User: The site on this bacterial L-rhamnose mutarotase mixes tryptophans and other nonpolar side chains with histidines and charged groups. How can an antibody Fv cover the former while satisfying the latter?

Target: MAESIRKAFVLKLKPDALEQYIHWHDNIWPELQQEIARQGIAEITLFQLDDMVFLHSRVTDAAAWTRLWNSDVHHRWGELMNPLMHYRDDGVVDSRELREIWHFTPAAAS

Starting Fv: VH: QVQLVQSGAEVKKPGSSVKVSCKASGGTSDINAFSWVRQAPGQGLEWMGWIVALYDTANYAQKFQGRVIITADESSNTAYMELNSLKSEDTAVYYCAKRVYPDSDEDPPGPDKFSIIWGQGTMVTVSS VL: DIVLTQTPLSLPVSLGDQASISCRSSQSVEDFFFPPLMHWYLQKPGQSPKLLIYKISNRASGVPDRFSGSGSGTDFTLKISRVEAEDLGVYFCSQEVFYTKWTFGAGTKLELK

This is the structural model for those sequences.
Amino acid sequence: MAESIRKAFVLKLKPDALEQYIHWHDNIWPELQQEIARQGIAEITLFQLDDMVFLHSRVTDAAAWTRLWNSDVHHRWGELMNPLMHYRDDGVVDSRELREIWHFTPAAAS
Amino acid sequence: QVQLVQSGAEVKKPGSSVKVSCKASGGTSDINAFSWVRQAPGQGLEWMGWIVALYDTANYAQKFQGRVIITADESSNTAYMELNSLKSEDTAVYYCAKRVYPDSDEDPPGPDKFSIIWGQGTMVTVSS
Amino acid sequence: DIVLTQTPLSLPVSLGDQASISCRSSQSVEDFFFPPLMHWYLQKPGQSPKLLIYKISNRASGVPDRFSGSGSGTDFTLKISRVEAEDLGVYFCSQEVFYTKWTFGAGTKLELK
């Protein structure tokens, strides 16, 4: 199997939103889990530093996240998540895609 | 089928406040998220803000920040919009609206059951 | 702030005509981290807005085949293949940004000549 594509993002949360953000992910909807898989997102990991959340993912193709974001279940999820997010003065969610600059996978030991 | 029913029309004097209610019924969504939009006579639509009933704080359009208070009661599926320090230019129909995802037990499920429903509107008239 | 510019603001037609309404966003949907949702509403006199087209091209329940939506980037279009009397009213385009904030065009009045 050819190696999957990695996508990473940084998001900013409002002050005091981290606990609620973690709570919703710990209780992620089964329907959202199914949609994530269906759209070709194989792995998602969230790391936190201060008010930032760094998301790392493995995806089957470059459009996987866009397809998820357009799904009905993700729109419902967004209704819960977006009040927790920091918005810039222009009303845009304070978030960016991260550029991959290096990747390494050691050969499996046998 | 989800419906939004708003409180009745109100006539107010300048400087007073108004509180409009919006009750959602017939839905199965776990999330009670409501938007408020107003429309002055003969004018377009103006978004005021929104709330998810689970949270203490709403998000407001900048124009209304400081004058509008949006609240919700999760147990009654009801949202409220209070506009303070009323002026004649606040005369408008006030709508609540919400995104809904109707129940589907169909096989295969309907892929695009997304909808946005609006309340019937509440006319608020501000005059001396 | 995002501005939606509708053209024309008034569209006089005869019944049976094809009608086309344009909505231009001040910022491309490609510029957003989360893609915005573009919708179309019809508002008849004395009534609430009714969802007509959601997510650019999907017809809402009960909306006839004569309505279609298209577009990308900054330019979006609503078309009516054959106007009927029930189609008269004011059409609004709308952008739902980040699943929360709503922005509306100024409206296009579809009316008889």

Advisor: It needs close packing, plus partners for the polar groups it buries. All structures and binding changes here are predictions, not measurements. Antibody residues carry HC or LC and are numbered sequentially along each chain; unmarked residues are the target's. The parent is the best design so far.

User: What do HC F114W and LC F32Y do?

Advisor: HC Phe114 grazes Asp72, and LC Phe32 has no lasting contact. Predicted affinity is essentially unchanged, so the parent stays. HC Trp114 skims Asp72 and His75 while LC Tyr32 meets Val92, apparently too peripherally to matter.

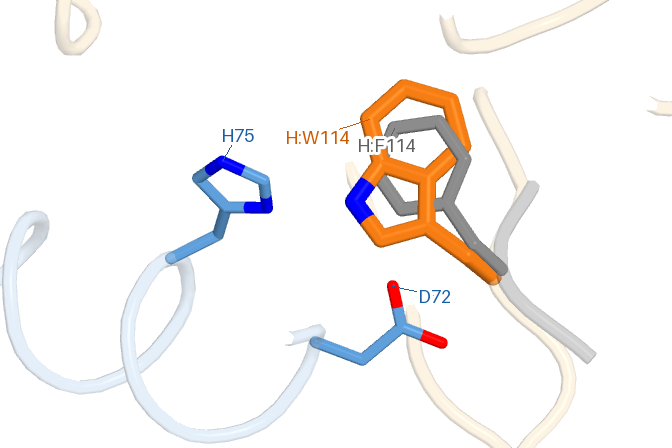
HC F114W near Asp72 and His75, with the old side chain gray, the new one orange and target residues blue. Each close-up shows one of several predicted models, with close polar atoms joined by dashes; some don't hold up in repeat predictions, and the text doesn't count them.

User: And HC L54F, HC Y55E and LC F98Y?

Advisor: In CDR-H2, HC Leu54 touches Trp24, while HC Tyr55 covers Leu80, Pro83 and Leu84 and hydrogen-bonds to Trp24 and the Leu80 backbone. LC Phe98 contacts Tyr87 and Val93, its backbone bonding to Asn82. This variant ranks far lower, with no reliable pose. Glutamate may suit that nonpolar patch poorly.

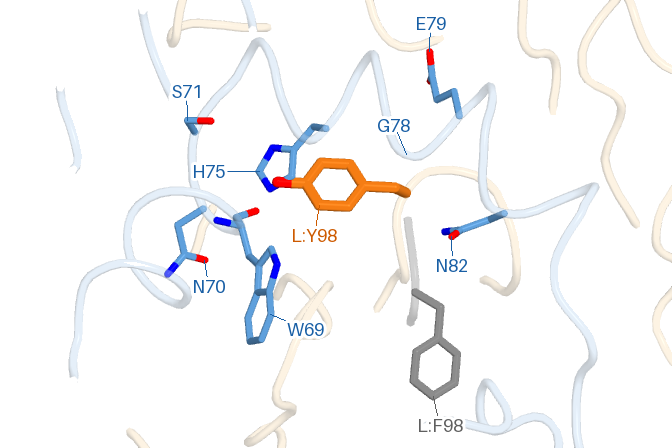
LC F98Y overlaid on the parent's pose, with His75, Glu79 and Asn82.

User: What about HC I31R with HC Y101G?

Advisor: HC Ile31 nestles against Trp29, Arg76 and Leu80. HC Tyr101, in CDR-H3, lies on Asp72 and Arg76 and bonds to the latter's backbone. Predicted affinity decreases sharply, and the binding mode is uncertain. Plausibly, the arginine repels Arg76 while glycine forfeits the ring's packing.

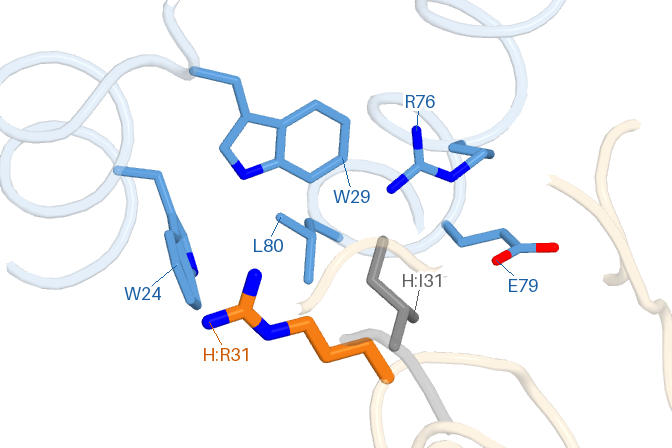
HC I31R beside Trp29, Arg76 and Leu80.

User: How do HC Y55W, HC Y101D and LC P35N fare?

Advisor: They replace the tyrosines over Leu80 and Arg76, and a proline against Trp69. The modelled interaction gets much weaker, without a dependable pose. Tryptophan could be too bulky, and aspartate could repel Asp72.

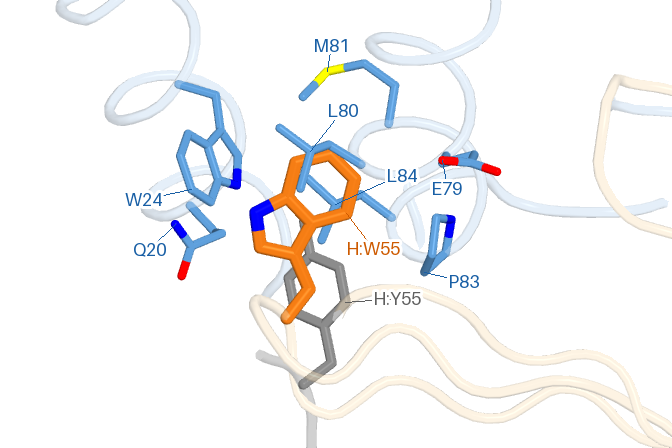
HC Y55W overlaid on the parent's pose, with Trp24, Leu80 and Pro83.

User: Suppose HC Y55R comes with LC F33W?

Advisor: HC Tyr55 covers the Leu80 patch, and LC Phe33, in CDR-L1, sits among Phe9, Leu11, Trp69, Ser95 and Arg96. The pair is expected to reduce affinity greatly. No clear pose emerges, but charge on a nonpolar patch and a crowded pocket are both possible causes.

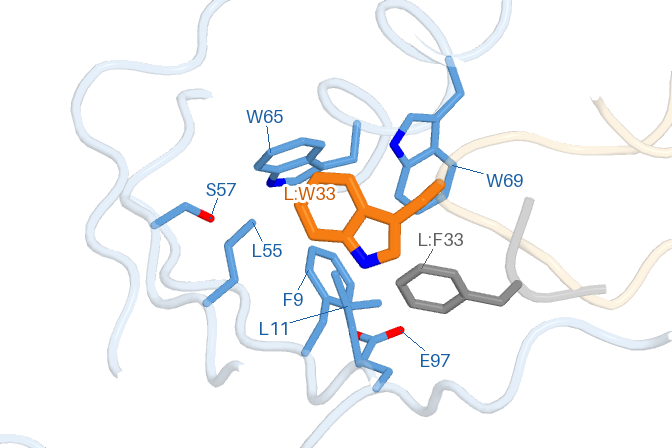
LC F33W overlaid on the parent's pose, with Phe9, Leu11 and Trp69.

User: What happens with HC I31L, HC Y101M and LC L37Q?

Advisor: HC Ile31 and HC Tyr101 both touch Arg76, and LC Leu37 touches His75. Predicted affinity is far lower, and the placement is unresolved. Methionine lacks tyrosine's flat ring and hydroxyl, which may matter, though any of these changes could contribute.

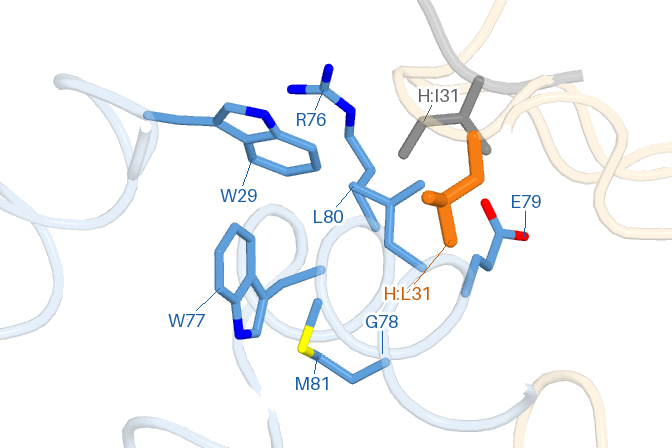
HC I31L overlaid on the parent's pose, with Trp29, Arg76 and Leu80.

User: And HC A33D, HC V52R and LC P35L?

Advisor: The original residues rest on Glu79, Pro83 and Trp69, respectively. The variant ranks much lower and yields no trustworthy pose. Aspartate probably repels Glu79, and arginine may fit badly against Pro83.

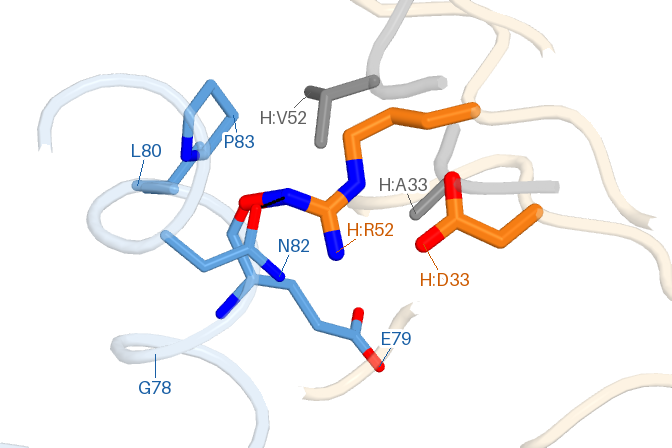
HC V52R and HC A33D near Glu79, Asn82 and Pro83.

User: What of HC D30V, HC V52L and LC Y99A?

Advisor: HC Asp30 brushes Arg76, and HC Val52 meets Pro83. LC Tyr99, in CDR-L3, lies along His74, His75 and Gly78, hydrogen-bonding to His74 and the Trp69 backbone. Predicted affinity decreases. The pose is unsettled, but alanine cannot reproduce the tyrosine's side-chain contacts, a likely cost.

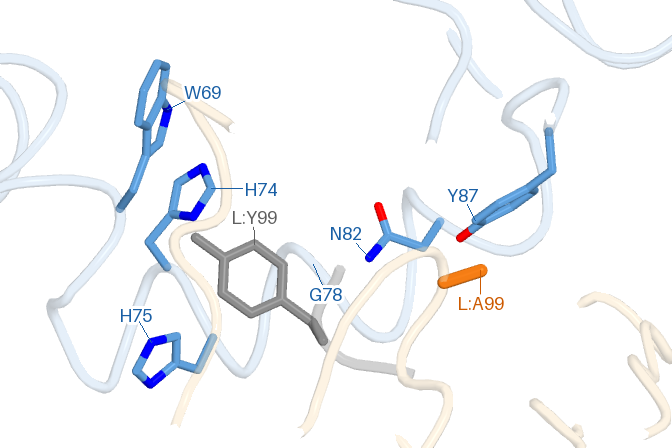
LC Y99A overlaid on the parent's pose, with Trp69, His74 and His75.

User: How about HC I31V, HC R99T and LC V29L?

Advisor: HC Ile31 sits by Trp29, HC Arg99 touches His75 and forms a salt bridge with Glu79, and LC Val29 makes no stable contact. Together the changes are expected to enhance affinity, and this becomes the parent.

HC Val31 keeps the isoleucine's contacts and adds Glu79, while LC Leu29 stays off the target. HC Thr99 still touches His75 but gives up the salt bridge. HC Tyr101 now hydrogen-bonds to His75 and Glu79, although LC Lys55 loses His75. Removing the long arginine may let the tyrosine settle in, but no change is tested alone.

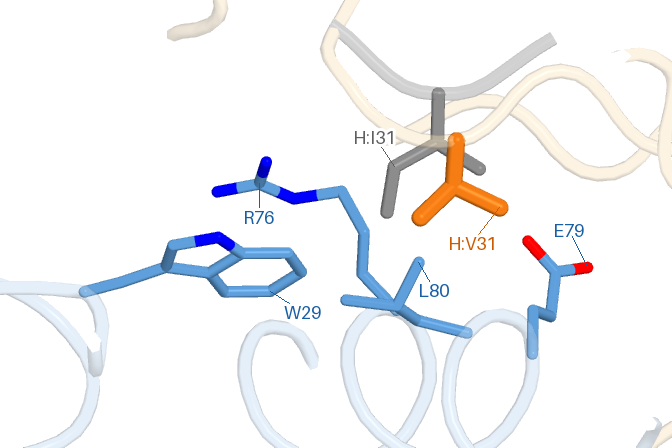
HC I31V among Trp29, Arg76, Glu79 and Leu80.

User: What if HC F114Y, LC F33Y and LC F98Y each add a hydroxyl?

Advisor: In this parent, HC Phe114 touches Asp72 and His75, LC Phe33 occupies the Phe9 pocket, and LC Phe98 meets Val92 and Val93. The modelled interaction gets far weaker. HC Tyr114 gains a bond to His75 as HC Tyr101 loses its own. LC Tyr33 trades Ser95 contact for a backbone bond to Trp69, and LC Tyr98 retains the old contacts. That hardly explains so large a drop; burying hydroxyls may be costly.

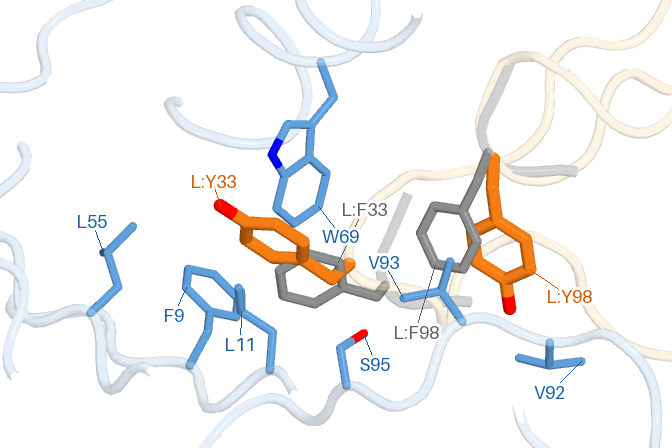
LC F33Y and LC F98Y with Phe9, Leu11, Trp69, Val92 and Val93.

User: And HC Y101I, LC L37V and LC V97I?

Advisor: HC Tyr101 spans Asp72, His75, Arg76 and Glu79. LC Leu37 only skims Asn70, and LC Val97 skims Gly91 and Val92. Predicted affinity is lower. HC Ile101 keeps just the packing on Asp72 and Arg76, LC Val37 still skims Asn70, and LC Ile97 loses touch. The tyrosine's missing hydrogen bonds are the likeliest reason.

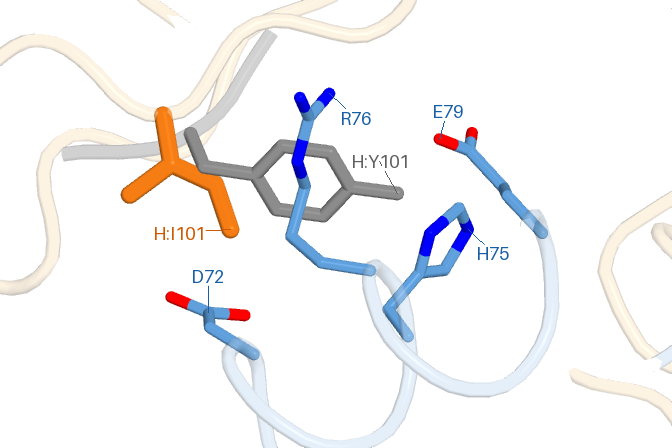
HC Y101I with Asp72, His75, Arg76 and Glu79.

User: What do HC T99N and LC F34P do?

Advisor: HC Thr99 rests against His75, and LC Phe34 against Trp69. Predicted affinity increases, and both changes carry forward into a new parent. HC Asn99 hydrogen-bonds to His75 and Glu79, while HC Tyr101 releases its His75 bond and LC Lys55 regains one. LC Pro34 keeps Trp69, and the LC Phe33 backbone now bonds to Ser95. The amide probably suits its polar neighbors, and proline may stiffen the loop.

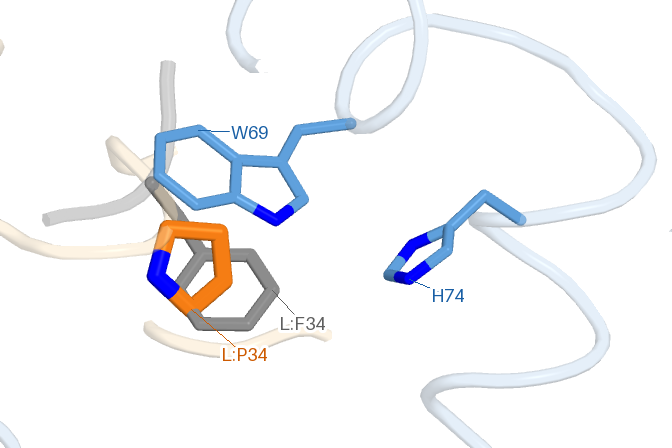
LC F34P beside Trp69 and His74.

User: What about HC N99T with HC F114W?

Advisor: HC Asn99 links His75 and Glu79, and HC Phe114 lies on His75. This variant ranks lower. HC Thr99 merely touches His75, and HC Trp114 shifts to Asp72. Since the tryptophan appeared in a neutral pair earlier, losing the amide's bonds is the more probable cause, despite new bonds from HC Tyr101.

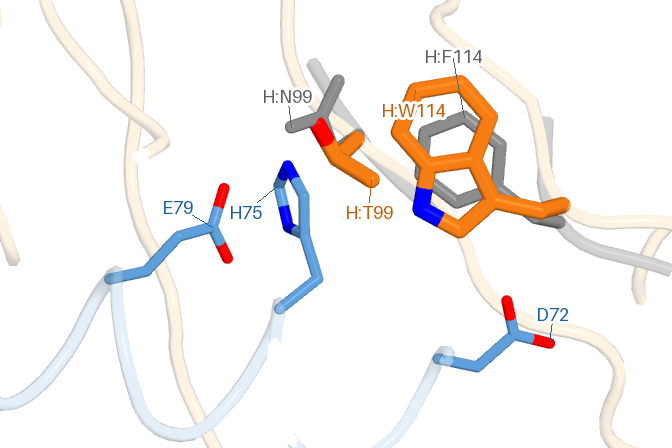
HC N99T and HC F114W near Asp72, His75 and Glu79.

User: And HC Y55F with LC T100L?

Advisor: HC Tyr55 covers Gln20, Leu80 and Pro83, bonding to Trp24 and the Leu80 backbone. LC Thr100 hydrogen-bonds to Asn82 and Tyr87. Predicted affinity holds about level, and the parent stays. HC Phe55 keeps the packing and extends it to Trp24, while LC Leu100 meets Glu79, Asn82 and Pro83. Added packing may offset the lost hydrogen bonds.

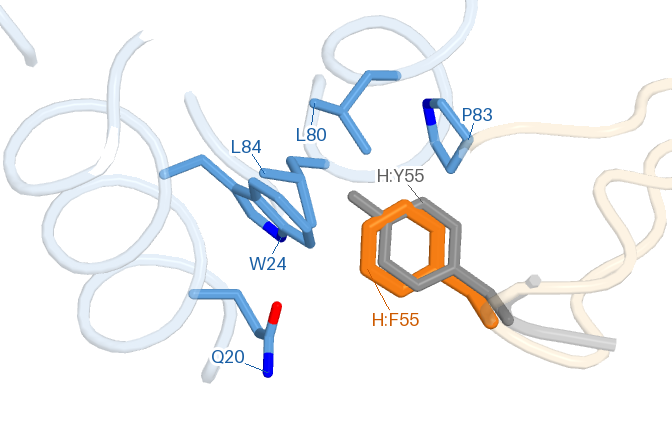
HC Y55F with Gln20, Trp24, Leu80 and Pro83.

User: How do HC A33V, HC T57I and HC F114W fare?

Advisor: HC Ala33 grazes Glu79, HC Thr57 rests on Pro83, and HC Phe114 on His75. The combination is expected to reduce affinity substantially. HC Val33 presses on Glu79, HC Ile57 only brushes Lys14 and Pro83, and HC Trp114 bonds to Asp72 and His75. Meanwhile, HC Asn99 loses its His75 bond, HC Val31 leaves Trp29, and HC Trp50 leaves Glu79. The extra bulk may displace these neighbors.

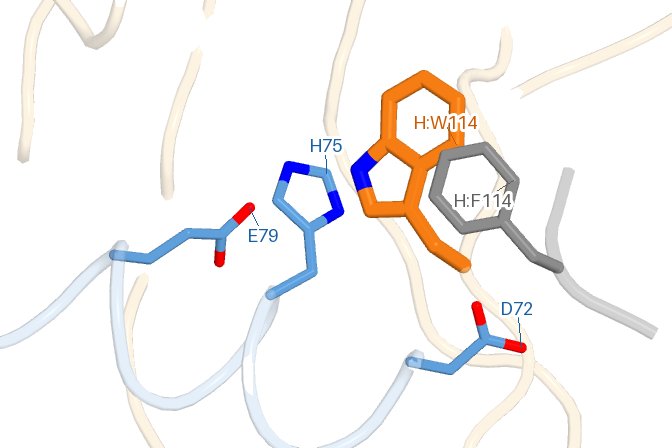
HC F114W with Asp72, His75 and Glu79.

User: Which design is best overall?

Advisor: The one carrying HC I31V, HC R99N, LC V29L and LC F34P. Its predicted affinity is far higher than the starting design's, with moderate confidence in the modelled interface.

Final Fv: VH: QVQLVQSGAEVKKPGSSVKVSCKASGGTSDVNAFSWVRQAPGQGLEWMGWIVALYDTANYAQKFQGRVIITADESSNTAYMELNSLKSEDTAVYYCAKNVYPDSDEDPPGPDKFSIIWGQGTMVTVSS VL: DIVLTQTPLSLPVSLGDQASISCRSSQSLEDFFPPPLMHWYLQKPGQSPKLLIYKISNRASGVPDRFSGSGSGTDFTLKISRVEAEDLGVYFCSQEVFYTKWTFGAGTKLELK

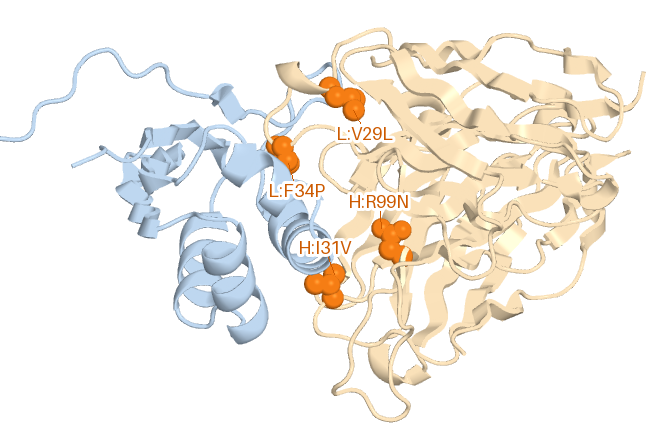
The final complex, with the target pale blue, the antibody pale orange and side chains that differ from the start as orange spheres.

User: What does this target want from a binder?

Advisor: The predictions favor neutral hydrogen-bonding groups at His75 and Glu79, supplied by a compact amide at HC 99 and a tyrosine at HC 101. Nearby, LC Lys55 pairs with Asp72, and LC Tyr99 bonds to His74.

Around that polar center, they favor fitted nonpolar packing: valine at HC 31 by Trp29, tyrosine or perhaps phenylalanine at HC 55 over Leu80 and Pro83, phenylalanine at LC 33 by Phe9 and LC 98 by Val93, and prolines at LC 34 and LC 35 against Trp69.

They disfavor charge on the nonpolar patches, larger residues at HC 33 beside Glu79, extra hydroxyls on the packed phenylalanines, and loss of the HC Tyr101 or LC Tyr99 ring. Because the changes come in groups, each single-position preference remains an inference.